User: The target is a phage tail protein from Halomonas, and the starting design is a 79-residue minibinder.

Target sequence: MAFRIDRYESEKFTAGKWVGIEENSHLKVAYKGNHEYLDHLMAVEKKYQRKYGNVLTADQSLTLHCEAIALGLLKDWDNVGVNGETTAYTPELGTLALKQNPMLMEFVLAQANNLGRFDRDTPDSKSAAAEQE

Starting binder: SLKDIFSSDKVKKFVKKFVDEVIEKKMNKEEAEKLAEKVKEEFKKELEKNYPHLSKQEIRIAVNYLAFIMYFALLLLLN

This is the structural model for those sequences.
Amino acid sequence: MAFRIDRYESEKFTAGKWVGIEENSHLKVAYKGNHEYLDHLMAVEKKYQRKYGNVLTADQSLTLHCEAIALGLLKDWDNVGVNGETTAYTPELGTLALKQNPMLMEFVLAQANNLGRFDRDTPDSKSAAAEQE
Amino acid sequence: SLKDIFSSDKVKKFVKKFVDEVIEKKMNKEEAEKLAEKVKEEFKKELEKNYPHLSKQEIRIAVNYLAFIMYFALLLLLN
């Protein structure tokens, strides 16, 4: 087989690809190496540095990264509940969810770090789940 | 670049050193946070020495990334 230079769907690096987290819930997660995530991280870090100074508390450092992740990596969710009700994704809700749910944070980061998910031959989880019924 | 630092063995080695010491010495939250501050300063000096082309903001981001991983590890260890 020839080496494939078109292996990855690069536009999905920033837009994200869907992955299942529970039976009927999905997250849309971008690749950690995408340029827009880095831009968000730099902007959020500058905001925190201006507000709190150069030395952040543990809570501020955690919240900073939750916010950057919610803007640049966790792009959307489906069938995700807050206080017993499902809700549309917003970066504000994503920040709180990531901060309050360490396992969600760990999962999102693992998916964002997995370059194989963005291979052109790897199906989107929502599309694959829908086809299986 | 920051991407190289985030994926490098340097971050992993600093995190492992931190986690191993917290476990070995059975540190409480306050002791572990003090160690984390020392590890952050060591990492900052490492970056300044070995990556002199990084801006001040890039160094802050890299140090805060290490801090984020260490604090996240503490949440998992102390629960």
């Amino acid at each position: 087989m020839a080496f494939r230079i078109d292996r990855y769907e690069s536009e999905k690096f920033t837009a994200g690809k869907w992955v299942g987290i529970e039976e009927n819930s999905h997250l849309k997660v971008a690749y950690k190496g995408n340029h827009e995530y880095l831009d968000h991280l730099m902007a959020v870090e500058k905001k925190y540095q201006r507000k709190y100074g150069n030395v952040l508390t543990a809570d501020q450092s955690l919240t900073l990264h939750c916010e950057a992740i919610a803007l640049g990596l966790l792009k959307d969710w489906d069938n995700v509940g807050v206080n017993g009700e499902t809700t549309a994704y917003t970066p504000e809700l994503g920040t709180l969810a990531l901060k309050q749910n360490p396992m969600l944070m760990e999962f999102v980061l693992a998916q964002a770090n997995n370059l194989g998910r963005f291979d052109r031959d790897t199906p989107d989880s929502k599309s694959a789940a829908a086809e299986q019924e | 670049s920051l991407k190289d630092i985030f994926s490098s063995d340097k971050v992993k080695k600093f995190v492992k050193k931190f986690v191993d010491e917290v476990i070995e010495k059975k540190m409480n939250k306050e002791e572990a946070e003090k160690l984390a501050e020392k590890v952050k300063e060591e990492f900052k000096k490492e970056l300044e020495k070995n990556y002199p082309h990084l801006s001040k903001q890039e160094i802050r981001i890299a140090v805060n990334y290490l801090a984020f991983i260490m604090y996240f590890a503490l949440l998992l260890l102390l629960n």

How does the binder sit on the target?

Expert: Mostly through its fourth helix. At one end, binder Q57, R60 and I61 gather around target E45. Further along, binder Y65 meets target H65, binder Y71 meets target A58, and binder F68 and F72 cover a largely hydrophobic surface that includes target L62, P102, M105 and L109. The first helix adds K3 and F6, against target G33 and L41 respectively. All structures and outcomes here are computed predictions, untested by experiment.

User: What does R60->E + Y71->I do to the binder?

Expert: It is predicted to weaken binding. In the starting design, R60 forms a salt bridge with target E45 and lies against target Q49 and N54. Glutamate would face E45 with a like charge, while isoleucine removes the ring resting on target A58. Either could hurt, but the variant has no reliable placement to inspect.

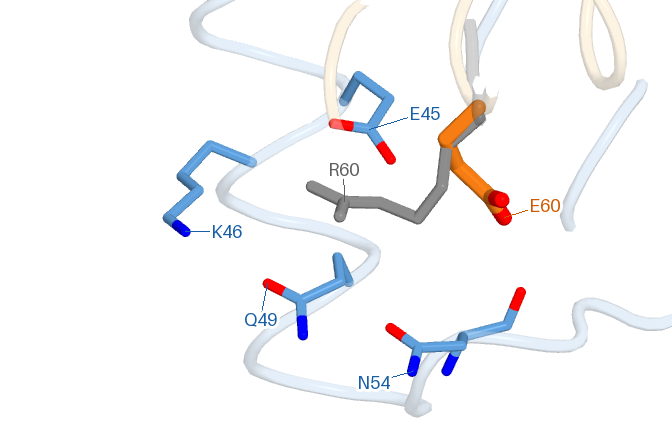
R60->E overlaid on the earlier design's pose, with the old side chain gray, the new one orange, and target E45, K46, Q49 and N54 blue. In every panel, a dashed line is a polar contact in that particular model; the description keeps to bonds found in a majority of the models.

User: And K3->M + Q57->R + V63->I?

Expert: Predicted binding stays about the same, so the starting design remains the current lead. M3 trades a hydrogen bond to the target G33 backbone for contact with target L38. R57 keeps the hydrogen bond to the target M42 backbone and turns the one with target E45 into a salt bridge. Position 63 stays off the interface. The gains may be offset by lost packing at binder R60 and I61.

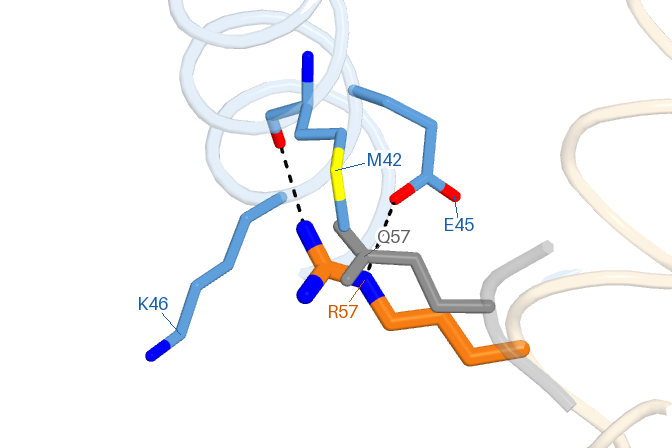
Q57->R beside target M42, E45 and K46.

User: How about R60->N + I61->K + Y71->F?

Expert: These changes are predicted to weaken binding, and no dependable pose emerges. Asparagine cannot keep the salt bridge to target E45, and lysine brings a charge where I61 lies against target L41 and M42. Both are plausible costs, inseparable here from the loss of the Y71 hydroxyl.

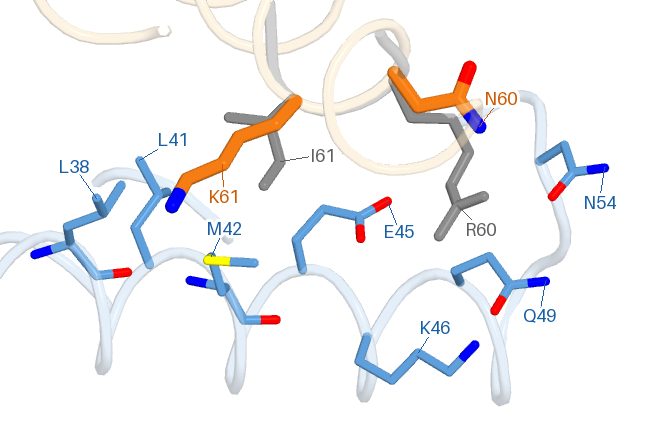
R60->N + I61->K overlaid on the earlier pose, near target L41, M42, E45 and Q49.

User: What happens with Q57->D + L75->V?

Expert: Binding is predicted to weaken, with the binder's position uncertain. Q57 hydrogen-bonds to target M42 and E45, whereas aspartate is shorter, has no side-chain donor and may repel E45. L75, late in the fourth helix, only grazes target L62, and valine's share is unknown.

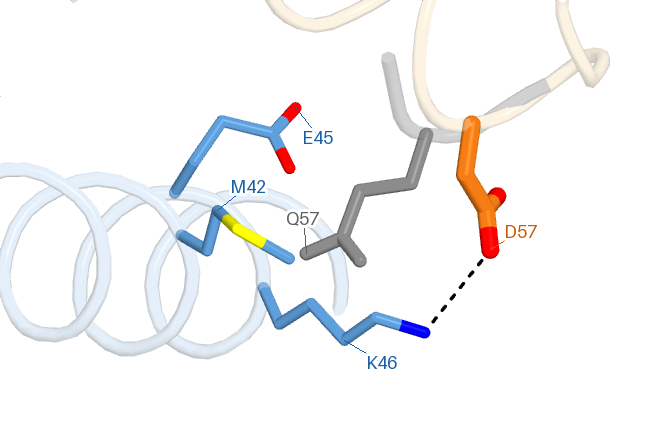
Q57->D with target M42, E45 and K46.

User: What about K3->E + Q57->I + R60->S?

Expert: The prediction is weaker binding. The changes remove side chains that make polar contacts with target G33, M42 and E45. Losing both of E45's polar partners is a likely cost, though the new contacts cannot be read reliably.

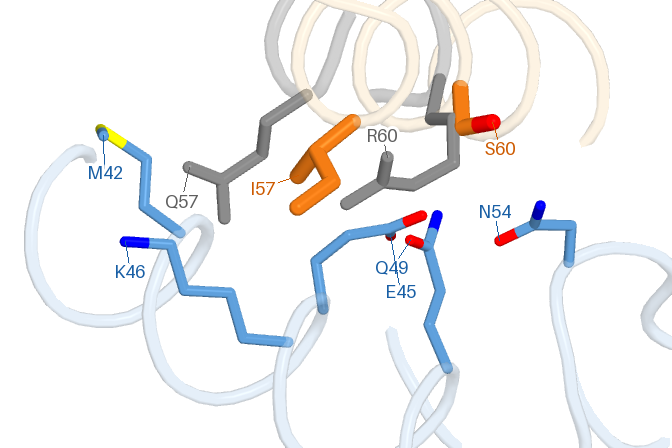
Q57->I + R60->S among target M42, E45, K46, Q49 and N54.

User: How does F68->Y + F72->N + L75->Y fare?

Expert: It is predicted to weaken binding and yields no convincing complex. F68 and F72 both lie on target M105, with target L62, L109 and P102 around them. A hydroxyl at 68 and a small amide at 72 probably suit that nonpolar surface poorly, and the added bulk at 75 may also matter.

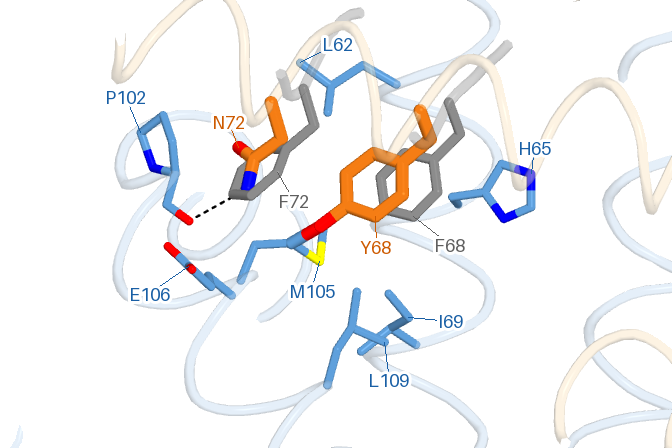
F68->Y + F72->N near target L62, H65, P102, M105 and L109.

User: And R60->T + F72->I?

Expert: Weaker binding is predicted, without a trustworthy pose. Threonine lacks the reach and charge to pair with target E45. Isoleucine stays hydrophobic, but its branched shape may fit target P102 and M105 differently from the ring.

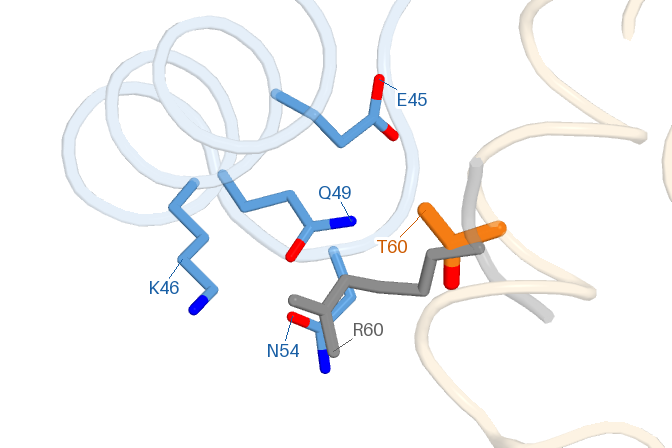
R60->T beside target E45, K46, Q49 and N54.

User: What does Q57->K + L75->F give?

Expert: This pair is predicted to weaken binding, leaving the placement unresolved. Charge alone is a poor explanation, since arginine at 57 is tolerated in an earlier variant. Lysine may fail to engage target M42 and E45 together, or phenylalanine may crowd the area near target L62.

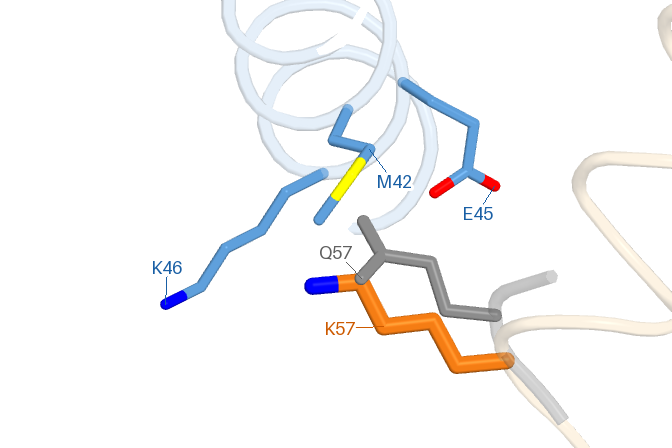
Q57->K with target M42, E45 and K46.

User: How about K3->M + S7->D?

Expert: It is predicted to strengthen binding and becomes the current lead. In the first helix, M3 gives up the hydrogen bond to target G33 and settles against target Y37. Where S7 has no lasting contact, D7 forms a salt bridge with target K32. That new charge pair is an appealing explanation, but neither change is tested alone.

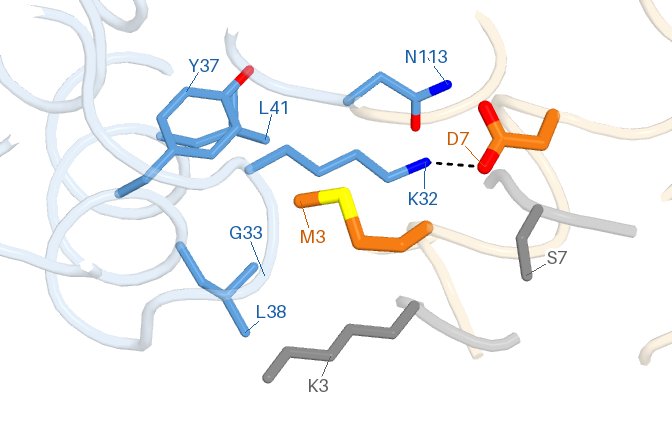
K3->M + S7->D near target K32, G33, Y37 and L38.

User: On that lead, what does E33->L + E37->Q do?

Expert: It leaves predicted binding essentially unchanged and is not kept. Both positions are in the binder's third helix. Residue 33 only brushes target A58 before and after, and residue 37 makes no consistent contact, so there seems little to gain or lose.

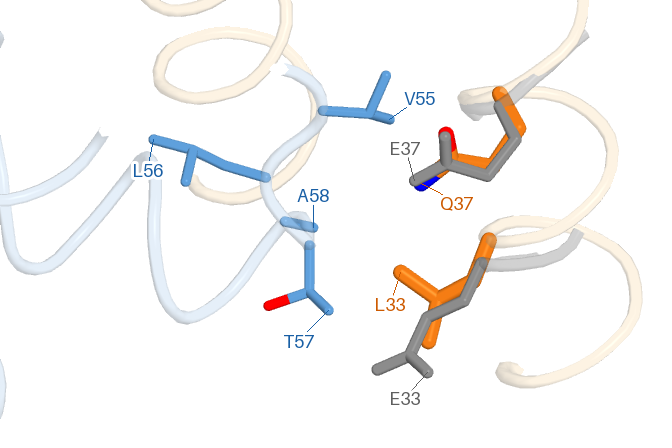
E33->L + E37->Q with target V55, L56, T57 and A58.

User: And D7->Q + R60->K?

Expert: Binding is predicted to weaken sharply, and the binder has no clear placement. Neutral glutamine gives up the salt bridge to target K32. Lysine keeps the charge at 60, but may not reproduce how arginine's broad, flat tip meets target E45, Q49 and N54. The two costs cannot be separated.

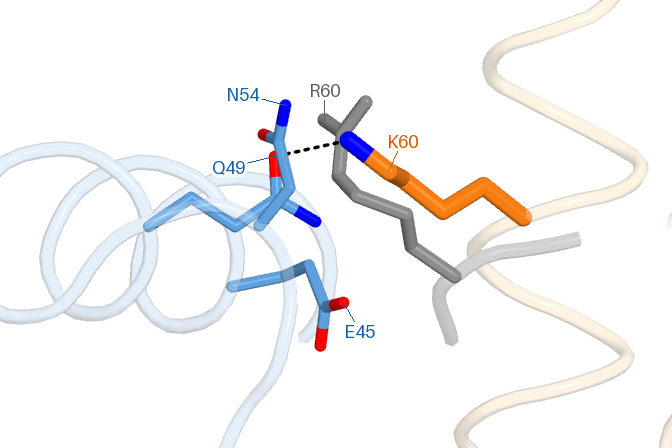
R60->K beside target E45, Q49 and N54.

User: What about E37->L + R60->G + L75->I?

Expert: This variant is predicted to weaken binding greatly, with no reliable pose. Glycine removes the side chain that pairs with target E45 and may loosen the fourth helix. Binder E37 and L75 contribute little contact in the current lead, which makes position 60 the likeliest cause without proving it.

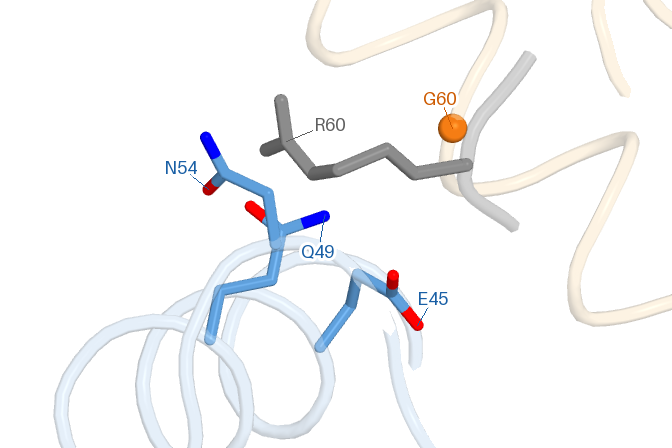
R60->G beside target E45, Q49 and N54.

User: How does Q57->R + F72->L + N79->Q fare?

Expert: Binding is predicted to strengthen, and all three changes enter the current lead. R57 forms a salt bridge with target E45 while holding the target M42 backbone. L72 keeps target P102 and M105 but leaves target E106, and the terminal Q79 now skims target P102 and M103. Binder L75 and L76 gain packing against target P102 and M103 respectively, so the smaller leucine may let this end of the helix sit closer. The credit remains shared.

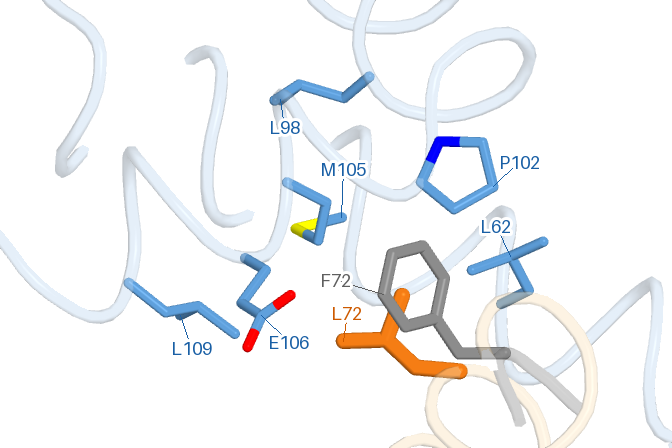
F72->L among target L62, P102, M105, E106 and L109.

User: What happens with R57->Q + F68->M + Q79->N?

Expert: Much weaker binding is predicted. F68 spans target L62, H65, I69, M105 and L109, whereas M68 keeps only L62 and H65. Binder L72 and L76 lose packing too, suggesting that the ring helps seat this whole stretch. However, Q57 also falls back to a hydrogen bond with target E45, and residue 79 loses its faint contacts.

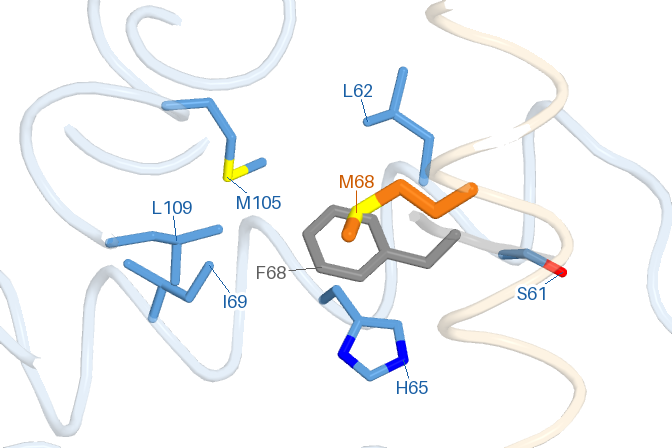
F68->M with target L62, H65, I69, M105 and L109.

User: And M3->H + I61->F?

Expert: They are predicted to weaken binding severely, and no credible arrangement is found. Histidine is more polar than the methionine lying on target Y37, and phenylalanine may be too bulky for the place I61 fills against target M42 and E45.

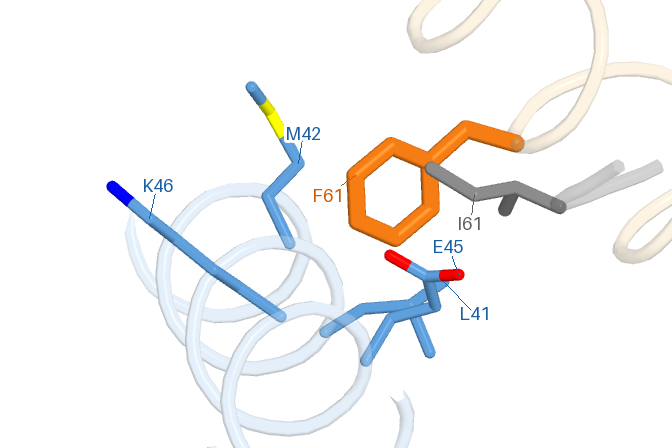
I61->F near target L41, M42, E45 and K46.

User: What does K40->T + R57->Q give?

Expert: It is predicted to weaken binding. In the third helix, T40 loses lysine's light touch on target L56. Q57 still hydrogen-bonds to target M42 and E45 but lacks the salt bridge, and binder R60 now sits near the like charge of target K46. This hints that arginine helps at 57 in this lead, although the change at 40 could contribute.

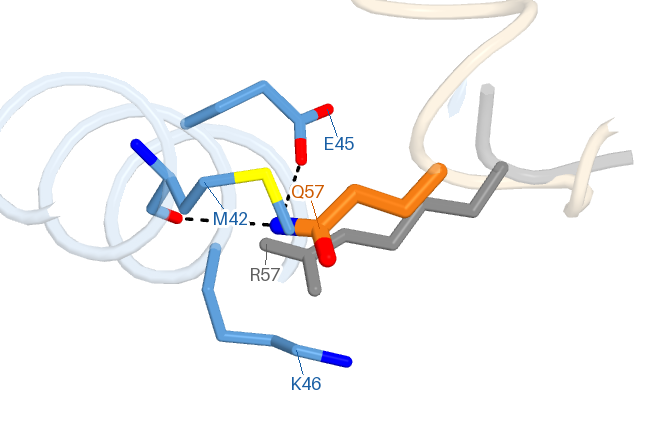
R57->Q with target M42, E45 and K46.

User: How about V15->K + A36->I?

Expert: This pair is predicted to strengthen binding greatly, giving a new current lead. Where A36 makes no steady contact, I36 reaches from the third helix to target A58. Binder K40 gains a hydrogen bond to the target L56 backbone, binder N64 rests against that same leucine, and binder F68 adds target S61. The larger hydrophobic side chain plausibly helps close this edge of the interface. Position 15, in the second helix, stays off the target, though an indirect effect is possible.

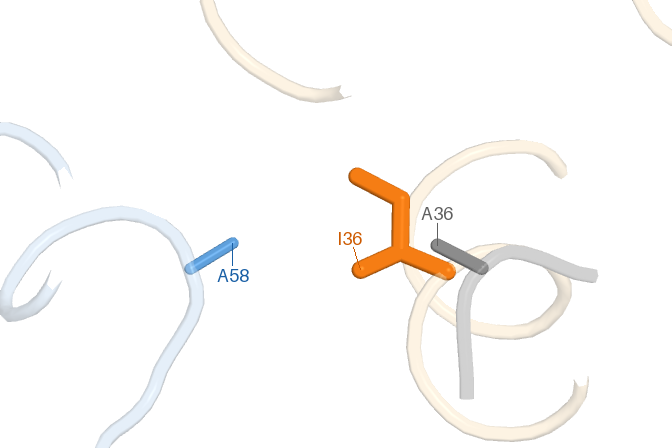
A36->I beside target A58.

User: What happens with F68->V + L76->K?

Expert: Binding is predicted to weaken substantially, so the current lead stands. V68 keeps target S61, L62 and H65 but no longer reaches target M105 and L109. K76 gains a salt bridge with target E106 at the expense of leucine's packing on target P102 and M103. Binder I36, K40 and N64 also lose their holds on target A58 and L56. The new charge pair apparently cannot make up for so much lost contact.

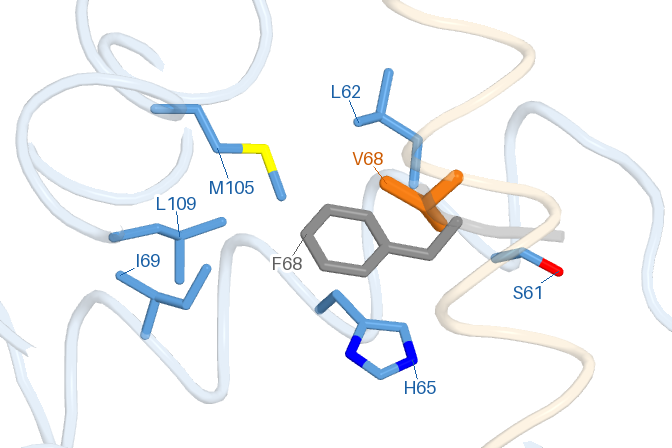
F68->V among target S61, L62, H65, M105 and L109.

User: Which design comes out best overall?

Expert: The one carrying K3->M + S7->D + V15->K + A36->I + Q57->R + F72->L + N79->Q. It is predicted to bind far more strongly than the start, with a confidently modelled interface.

Its sequence: SLMDIFDSDKVKKFKKKFVDEVIEKKMNKEEAEKLIEKVKEEFKKELEKNYPHLSKREIRIAVNYLAFIMYLALLLLLQ

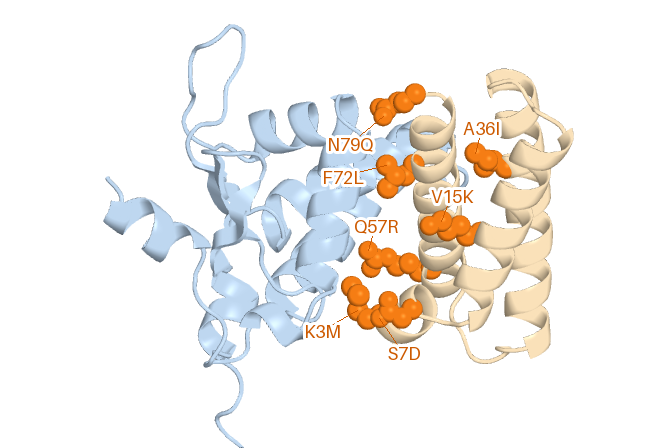
The whole final complex, with the target pale blue, the binder pale orange and side chains that differ from the start as orange spheres.

User: What does this target want from a binder?

Expert: The predictions favor a fourth helix with a charged end and a hydrophobic end. At the first, they favor arginines at 57 and 60 pairing with target E45, and a compact isoleucine at 61 against target M42. At the other, they favor phenylalanine at 68, spanning target L62, H65, M105 and L109, with leucines at 72, 75 and 76 around target P102. Binder Y65 and Y71 add aromatic packing on target H65 and A58.

On the flanks, they favor nonpolar side chains at binder 3, 6 and 36 for target Y37, L41 and A58, an acid at 7 for target K32, and a hydrogen-bond donor at 40 for the target L56 backbone.

They disfavor variants that replace R60, shrink F68, put an acid at 57, add bulk or charge at 61, or make 72 or 76 polar. Because the changes always come in groups, each single-position preference is an inference.